A minibinder against a DUF1569 domain-containing protein

The target, a DUF1569 domain-containing protein: MNSLFNTDTQADIIKRINNLHEKSQPKWGTMDVGQMLTHCQKPLEVANGNLELNTQIGFAKKLMFKLFKPVMYNDKPWQKNLGTVKEFRITDTHEFHAEKDKLVHIINEFSTKKNKQDWPAHPMFGTFNTEQWGKMQYKHLDHHLTQFGV

The starting binder, 76 residues long: SKAASIAKIIRLFKRAVANPYDPDIVQEFVDYVLEQDEVYDLDDEEVEVEEEEATDEEYDNVNYLLNAFMKYMGYQ

Co-folded model of the target and the binder:
């Protein structure tokens, strides 16, 4: 079971991030490494309460995404180029070293919240418990680190 | 009613999970969801959906369908 709350898993993720360099190239997709590092911060910012999304989706789409919710934390890898909300899309230039440092910092901050019970709702998928948040954050980071060959 | 809509969405979802490569079944689910969003306003009413244990094949089908729906709905 891979969760960002697991100490060995967190250390592995940080080691993989530290293997990135400014000219790292993606195996798929259109993001450069700086953009990927910024993108990875967004779900962590939501979980930490530092980013509030005003995503307006209708009643029926909310229900549909709730039915798909297990995909976000189960043990199955995401498909390449899985879509994301517009607020997590990064299209401008981002400086590699600054974004790497920010990502490592926010991962460390998130990992201190193993006992948190009052998580913000995900704007698309709704409420996750602590275990589900930890799994989802690992899954997201693993997906993009793999995208960049680390 | 919303209750009838909820029941049908769940029913169509289960059919799509069981038949993920049947374009008519998948399209019926998508069309109904989009139609219900046009009928009902943005509403904060929460719907409780129990998480059920699923087979590995069912999880593979759900994963495939989510990716397809996000692309179809413009979430790229």
């Amino acid at each position: 079971m891979n969760s960002l709350f697991n100490t060995d898993t967190q250390a592995d993720i940080i080691k993989r991030i530290n293997n990135l360099h400014e000219k790292s190239q993606p195996k798929w997709g259109t993001m450069d490494v700086g953009q990927m590092l910024t993108h990875c911060q967004k779900p962590l910012e939501v979980a930490n309460g530092n980013l509030e999304l005003n995503t307006q989706i209708g009643f029926a789409k909310k229900l549909m995404f709730k039915l798909f919710k297990p995909v976000m934390y189960n043990d199955k890898p995401w498909q390449k180029n899985l879509g994301t909300v517009k607020e997590f899309r990064i299209t401008d230039t981002h400086e590699f070293h600054a974004e790497k440092d920010k990502l490592v910092h926010i991962i460390n901050e998130f990992s201190t919240k193993k006992n948190k019970q009052d998580w913000p709702a995900h704007p698309m998928f709704g409420t996750f418990n602590t275990e589900q948040w930890g799994k989802m954050q690992y899954k997201h980071l693993d997906h993009h680190l793999t995208q960049f060959g680390v | 009613s919303k209750a009838a809509s909820i029941a049908k969405i769940i029913r169509l979802f289960k059919r799509a999970v069981a038949n993920p490569y049947d374009p008519d079944i998948v399209q019926e689910f998508v069309d109904y969801v989009l139609e219900q969003d046009e009928v009902y306003d943005l509403d904060d009413e929460e719907v409780e959906v129990e998480e059920e244990e699923a087979t590995d094949e069912e999880y593979d089908n759900v994963n495939y369908l989510l990716n397809a729906f996000m692309k179809y709905m413009g979430y790229q």

The site centers on a target helix in which Phe59, Ala60, Leu63, Met64, Phe65, Leu67 and Phe68 form a hydrophobic surface among lysines. The binder's first two helices and the long loop after them lie against this surface. Its third helix also reaches the more polar target loop around Lys76 and Gln79, along with Met124 and Phe125.

All structures and changes in binding described here are predictions, not measurements. Each step modifies the incumbent, the best design so far, and is compared with it.

The first substitution, L42F, is predicted to be neutral. In the binder's long loop, Leu42 rests against target Gln56 and Ile57, whereas phenylalanine leaves them and only grazes target Phe59. The leucine's packing apparently contributes little. The starting design remains the incumbent.

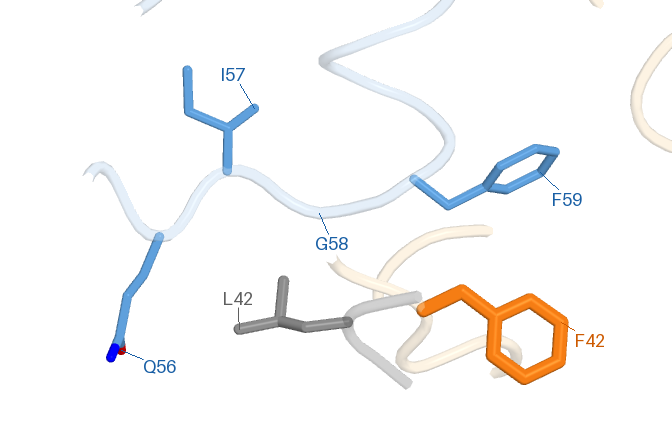
L42F, with the old side chain in gray, the new one in orange, and target Gln56, Ile57, Gly58 and Phe59 in blue. The close-ups each come from a single predicted structure, whose polar contacts are dashed; only those that persist from model to model count as bonds in the text.

I9H ranks far worse and is discarded. Ile9, on the binder's first helix, sits against target Ala60 and Leu63. With histidine there, the calculation cannot place the binder reliably, so no new contacts can be described. A polar ring is probably a poor replacement for an aliphatic side chain on this nonpolar patch.

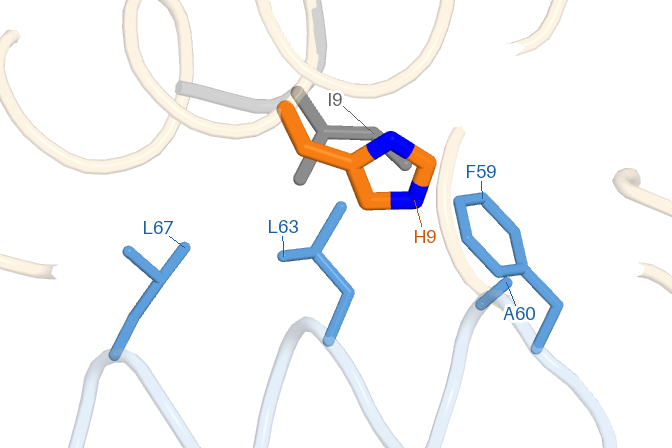
I9H beside target Phe59, Ala60, Leu63 and Leu67.

V47I leaves the ranking about where it was and is not kept. Either side chain at this binder loop position contacts target Phe59 and Leu63, while the backbone hydrogen-bonds to target Lys66. The extra methyl group finds no new partner, and binder Val49 loses touch with target Leu67.

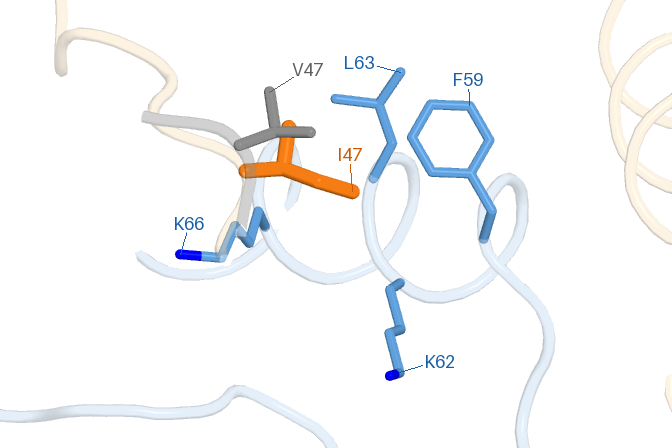
V47I with target Phe59, Lys62, Leu63 and Lys66.

V47T is also predicted to be neutral, so valine stays. Threonine has a similar shape but carries a hydroxyl, and it gives up the packing against target Phe59 and Leu63. Binder Val49 again leaves target Leu67. The backbone hydrogen bond to target Lys66 persists with all three residues, which may explain the tolerance.

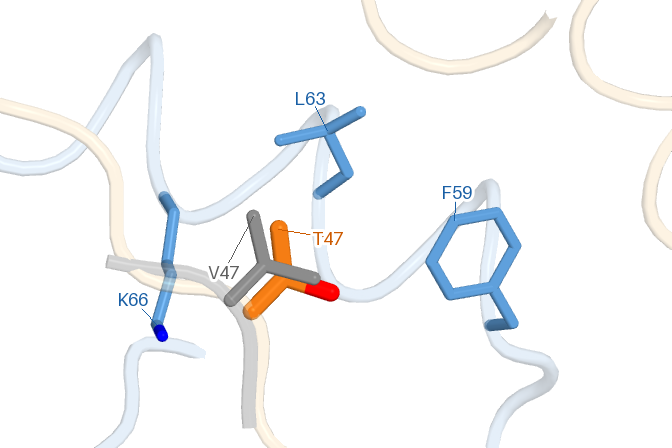
V47T with target Phe59, Leu63 and Lys66.

L34V is neither favored nor disfavored, and the incumbent stands. Leu34, on the binder's second helix, only brushes target Lys61, and valine makes no lasting contact. Elsewhere, binder Asp37 gains a salt bridge to that lysine, while contacts with target Ile57 and Pro77 lapse. The position appears peripheral.

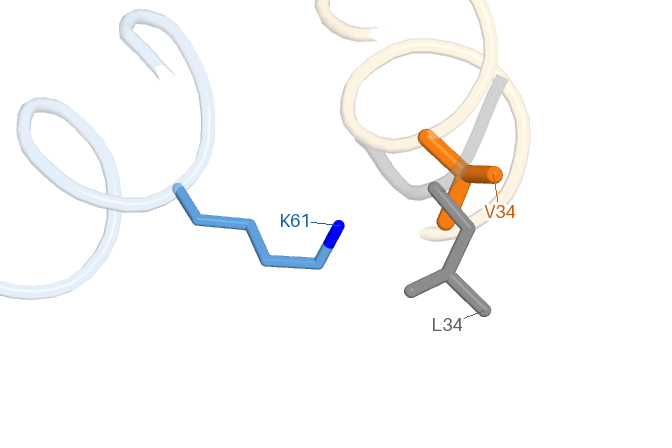
L34V near target Lys61.

Q76T ranks level with the incumbent and is set aside. The binder's terminal glutamine hydrogen-bonds to target Arg89 through its backbone, and threonine also bonds to that arginine. Binder Met70 gains target Thr84 as binder Phe29 loses target Phe68, which seems an even exchange.

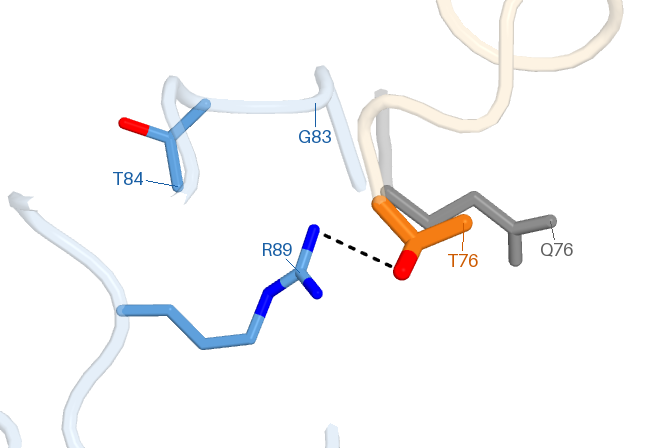
Q76T with target Gly83, Thr84 and Arg89.

I9Y/L65V is predicted to be strongly deleterious and is rejected. In the incumbent, Ile9 contacts target Ala60 and Leu63, and third-helix Leu65 contacts target Phe68. The variant has no trustworthy bound arrangement. Given the histidine result, a bulky ring at position 9 is a plausible cause, but the shortening of Leu65 may also contribute.

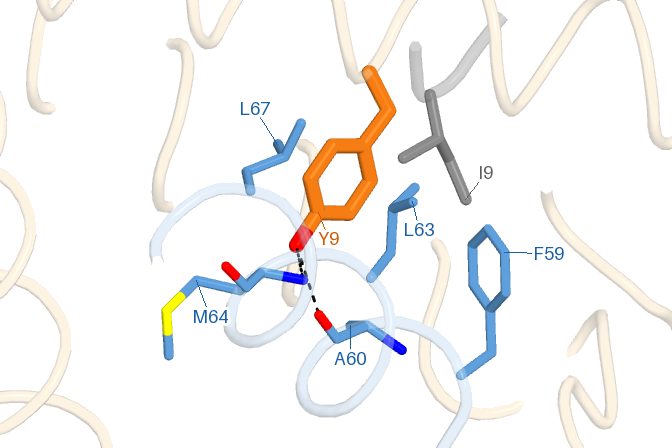
I9Y with target Phe59, Ala60, Leu63, Met64 and Leu67.

The N67T/M70V variant is predicted to bind more weakly and is dropped. On the binder's third helix, Asn67 hydrogen-bonds to target Gln79 and lies against it and Leu82, while threonine retains only the Gln79 packing. Binder Met70 spans target Gly83 and Met124, but valine reaches only Gly83. Lost reach and the modest helix propensity of β-branched residues could both matter, and neither substitution can be blamed alone.

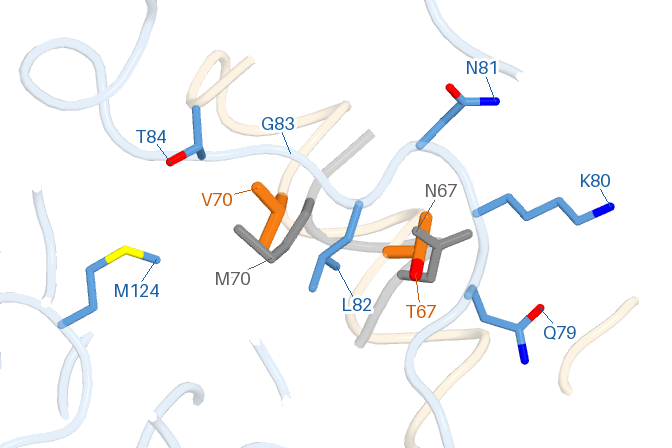
N67T/M70V with target residues including Gln79, Leu82, Gly83 and Met124.

D41G is predicted to stabilize the complex and gives a new incumbent. Asp41, in the binder's long loop, has no stable partner on the target, whereas glycine forms a main-chain hydrogen bond with the backbone of target Phe59. Binder Leu66 also gains target Leu82, and binder Gln76 bonds to the backbone of target Thr84, though some packing on target Lys61 and Phe68 is lost. Glycine permits backbone angles that strain other residues, so it may let the loop settle more comfortably.

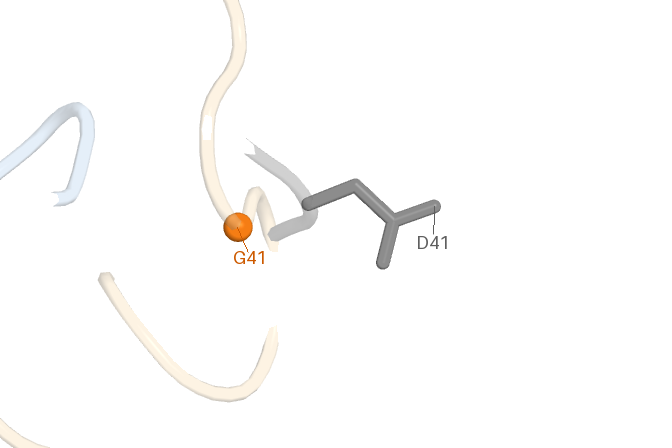
D41G, with no target residue close enough to be drawn.

Y64I is predicted to make little difference and is not adopted. Both residues merely skim target Gln79 from the binder's third helix. Among several shifts elsewhere, the bond between binder Gly41 and target Phe59 disappears without evident cost, suggesting that this bond is not the whole explanation for the glycine's benefit.

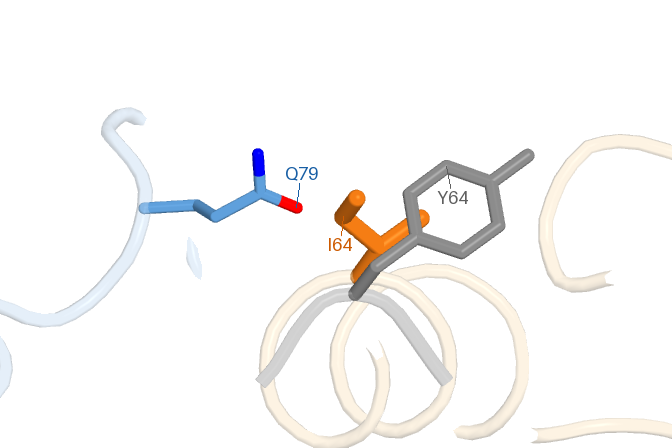
Y64I near target Gln79.

F69V is favored by the calculation and is carried forward. Phe69, on the binder's third helix, contacts target Met64 and Phe65, and valine keeps only Met64. Meanwhile, binder Phe29 regains target Phe68, and binder Asn67 trades its hydrogen bond to target Gln79 for packing. The large ring may have crowded its neighbors, so that a smaller hydrophobic residue improves the overall fit while touching less.

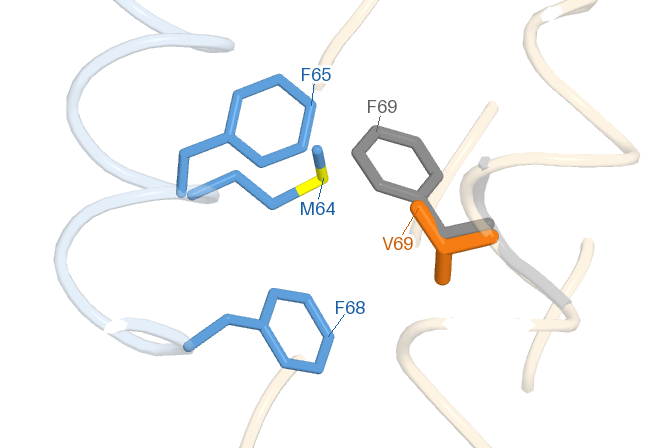
F69V with target Met64, Phe65 and Phe68.

N63Y is predicted to destabilize the complex, so asparagine stays. From the binder's third helix, Asn63 hydrogen-bonds to the backbone of target Pro77. Tyrosine instead lies against target Val71, Trp78 and Gln79, and binder Tyr59 takes over the Pro77 bond. However, target Lys76 loses its contact with binder Asp56 and its salt bridge to binder Asp60. The added bulk seems to disrupt a polar arrangement worth more than the new packing.

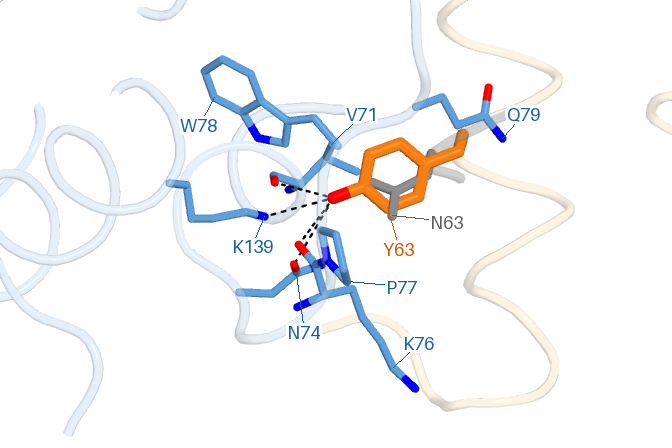
N63Y with target residues including Val71, Lys76, Pro77, Trp78 and Gln79.

V62L ranks better and joins the incumbent. Val62, also on the binder's third helix, contacts target Phe68 and Val71. Leucine keeps both and extends to target Pro70. A longer side chain without a β-branch may suit both the gap and the helix that carries it.

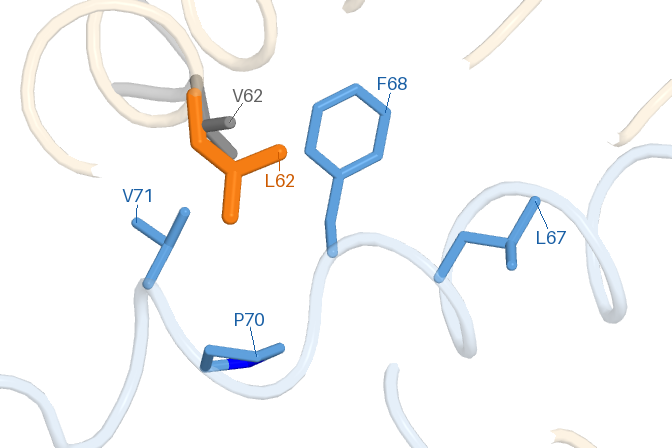
V62L with target Leu67, Phe68, Pro70 and Val71.

L62Q is predicted to be neutral, and leucine is retained. Glutamine makes only glancing contact with target Phe68, Pro70 and Val71, where leucine packs more closely. Since a polar residue does about as well, the advantage over valine probably owes more to length or helix propensity than to hydrophobic contact.

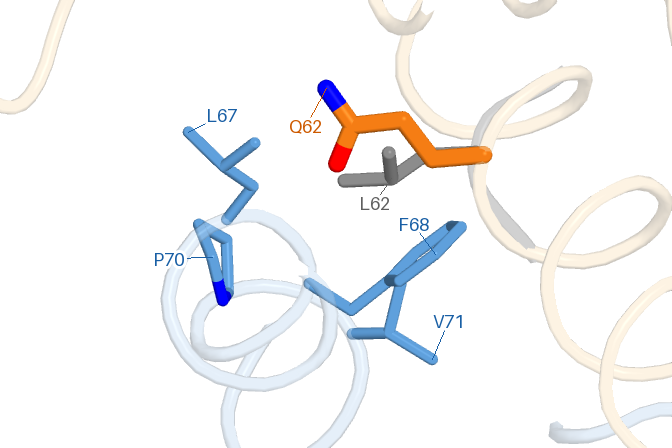
L62Q beside target Leu67, Phe68, Pro70 and Val71.

Y59Q/Y72K is predicted to be beneficial, and both third-helix substitutions are kept. Binder Gln59 lies against target Lys76 as the tyrosine did, and position 72 has no persistent target contact before or after. Binder Asn63 gains hydrogen bonds to target Asn74 and the Lys76 backbone, while binder Leu62 loses target Pro70 and Val71. The helix may sit better against the polar loop, but the effect cannot be assigned to either substitution.

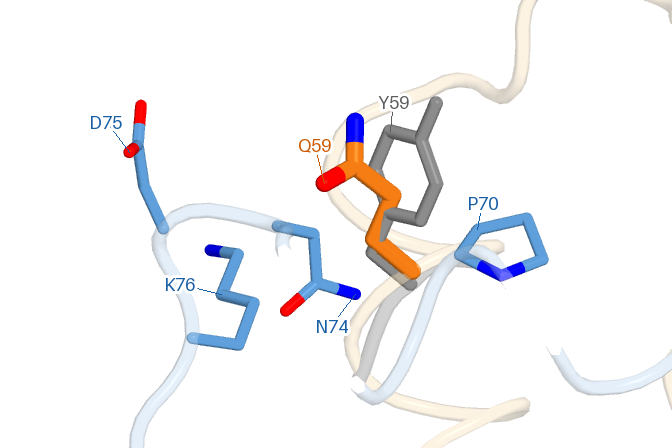
Y59Q with target Pro70, Asn74, Asp75 and Lys76.

D44Q ranks about the same as the incumbent and is not taken up. By this stage, Asp44 in the binder's loop scarcely reaches target Lys62. Glutamine hydrogen-bonds to that lysine, and binder Glu46 gains a salt bridge to it. Competition from water may leave these interactions with little net value.

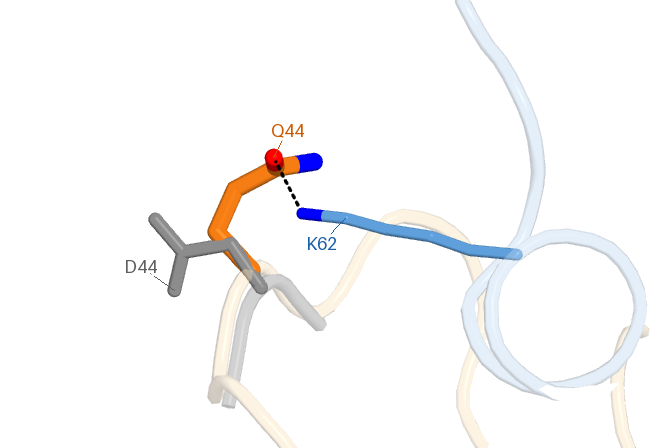
D44Q near target Lys62.

F13Y leaves predicted binding essentially unchanged, so phenylalanine stays. On the binder's first helix, either ring rests on target Leu67 and Phe68, and tyrosine adds a hydrogen bond to the Leu67 backbone. That bond perhaps only repays the cost of stripping water from the hydroxyl.

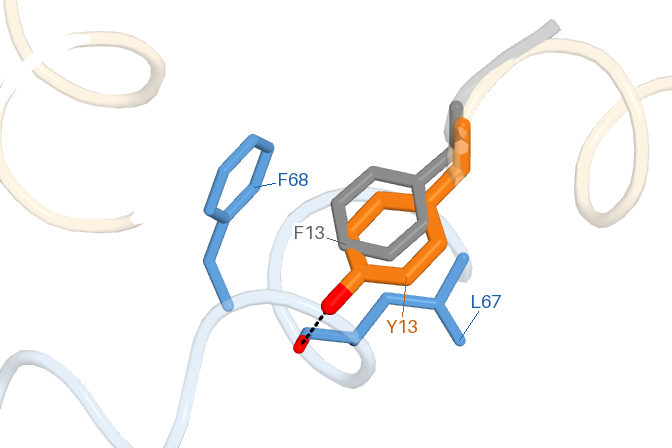
F13Y with target Leu67 and Phe68.

The best design overall carries D41G/Y59Q/V62L/F69V/Y72K. It ranks far better than the start, and its interface is predicted with confidence.

Its sequence: SKAASIAKIIRLFKRAVANPYDPDIVQEFVDYVLEQDEVYGLDDEEVEVEEEEATDEEQDNLNYLLNAVMKKMGYQ

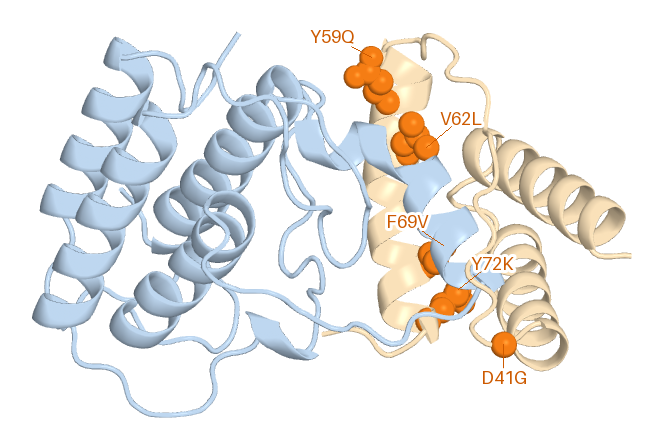
The final complex, with the target in pale blue, the binder in pale orange and the side chains that differ from the start as orange spheres.

The predictions favor a binder that covers the target helix from Phe59 to Phe68 with hydrophobic side chains of suitable size. Binder Ile6, Ile9, Ile10, Phe13, Phe29, Val33, Leu65 and Leu66 supply much of that cover, and binder Asp37 hydrogen-bonds to the backbone where the target helix begins, although most of these go untested. The calculation prefers aliphatic isoleucine at binder position 9, compact valine at 69, leucine or glutamine at 62, and glycine at 41. Facing the target's polar loop, it favors a small hydrogen-bonding residue at binder position 63, with aspartates at 56 and 60 beside target Lys76, and binder Gln59 and Lys72 taken together.

The changes to avoid in the binder are a polar ring at position 9, a bulky ring at 63, and short β-branched residues at 67 and 70 together. Positions 13, 34, 42, 44, 47, 64 and 76 tolerate the substitutions tried, but even an added hydrogen bond there brings no predicted gain in binding.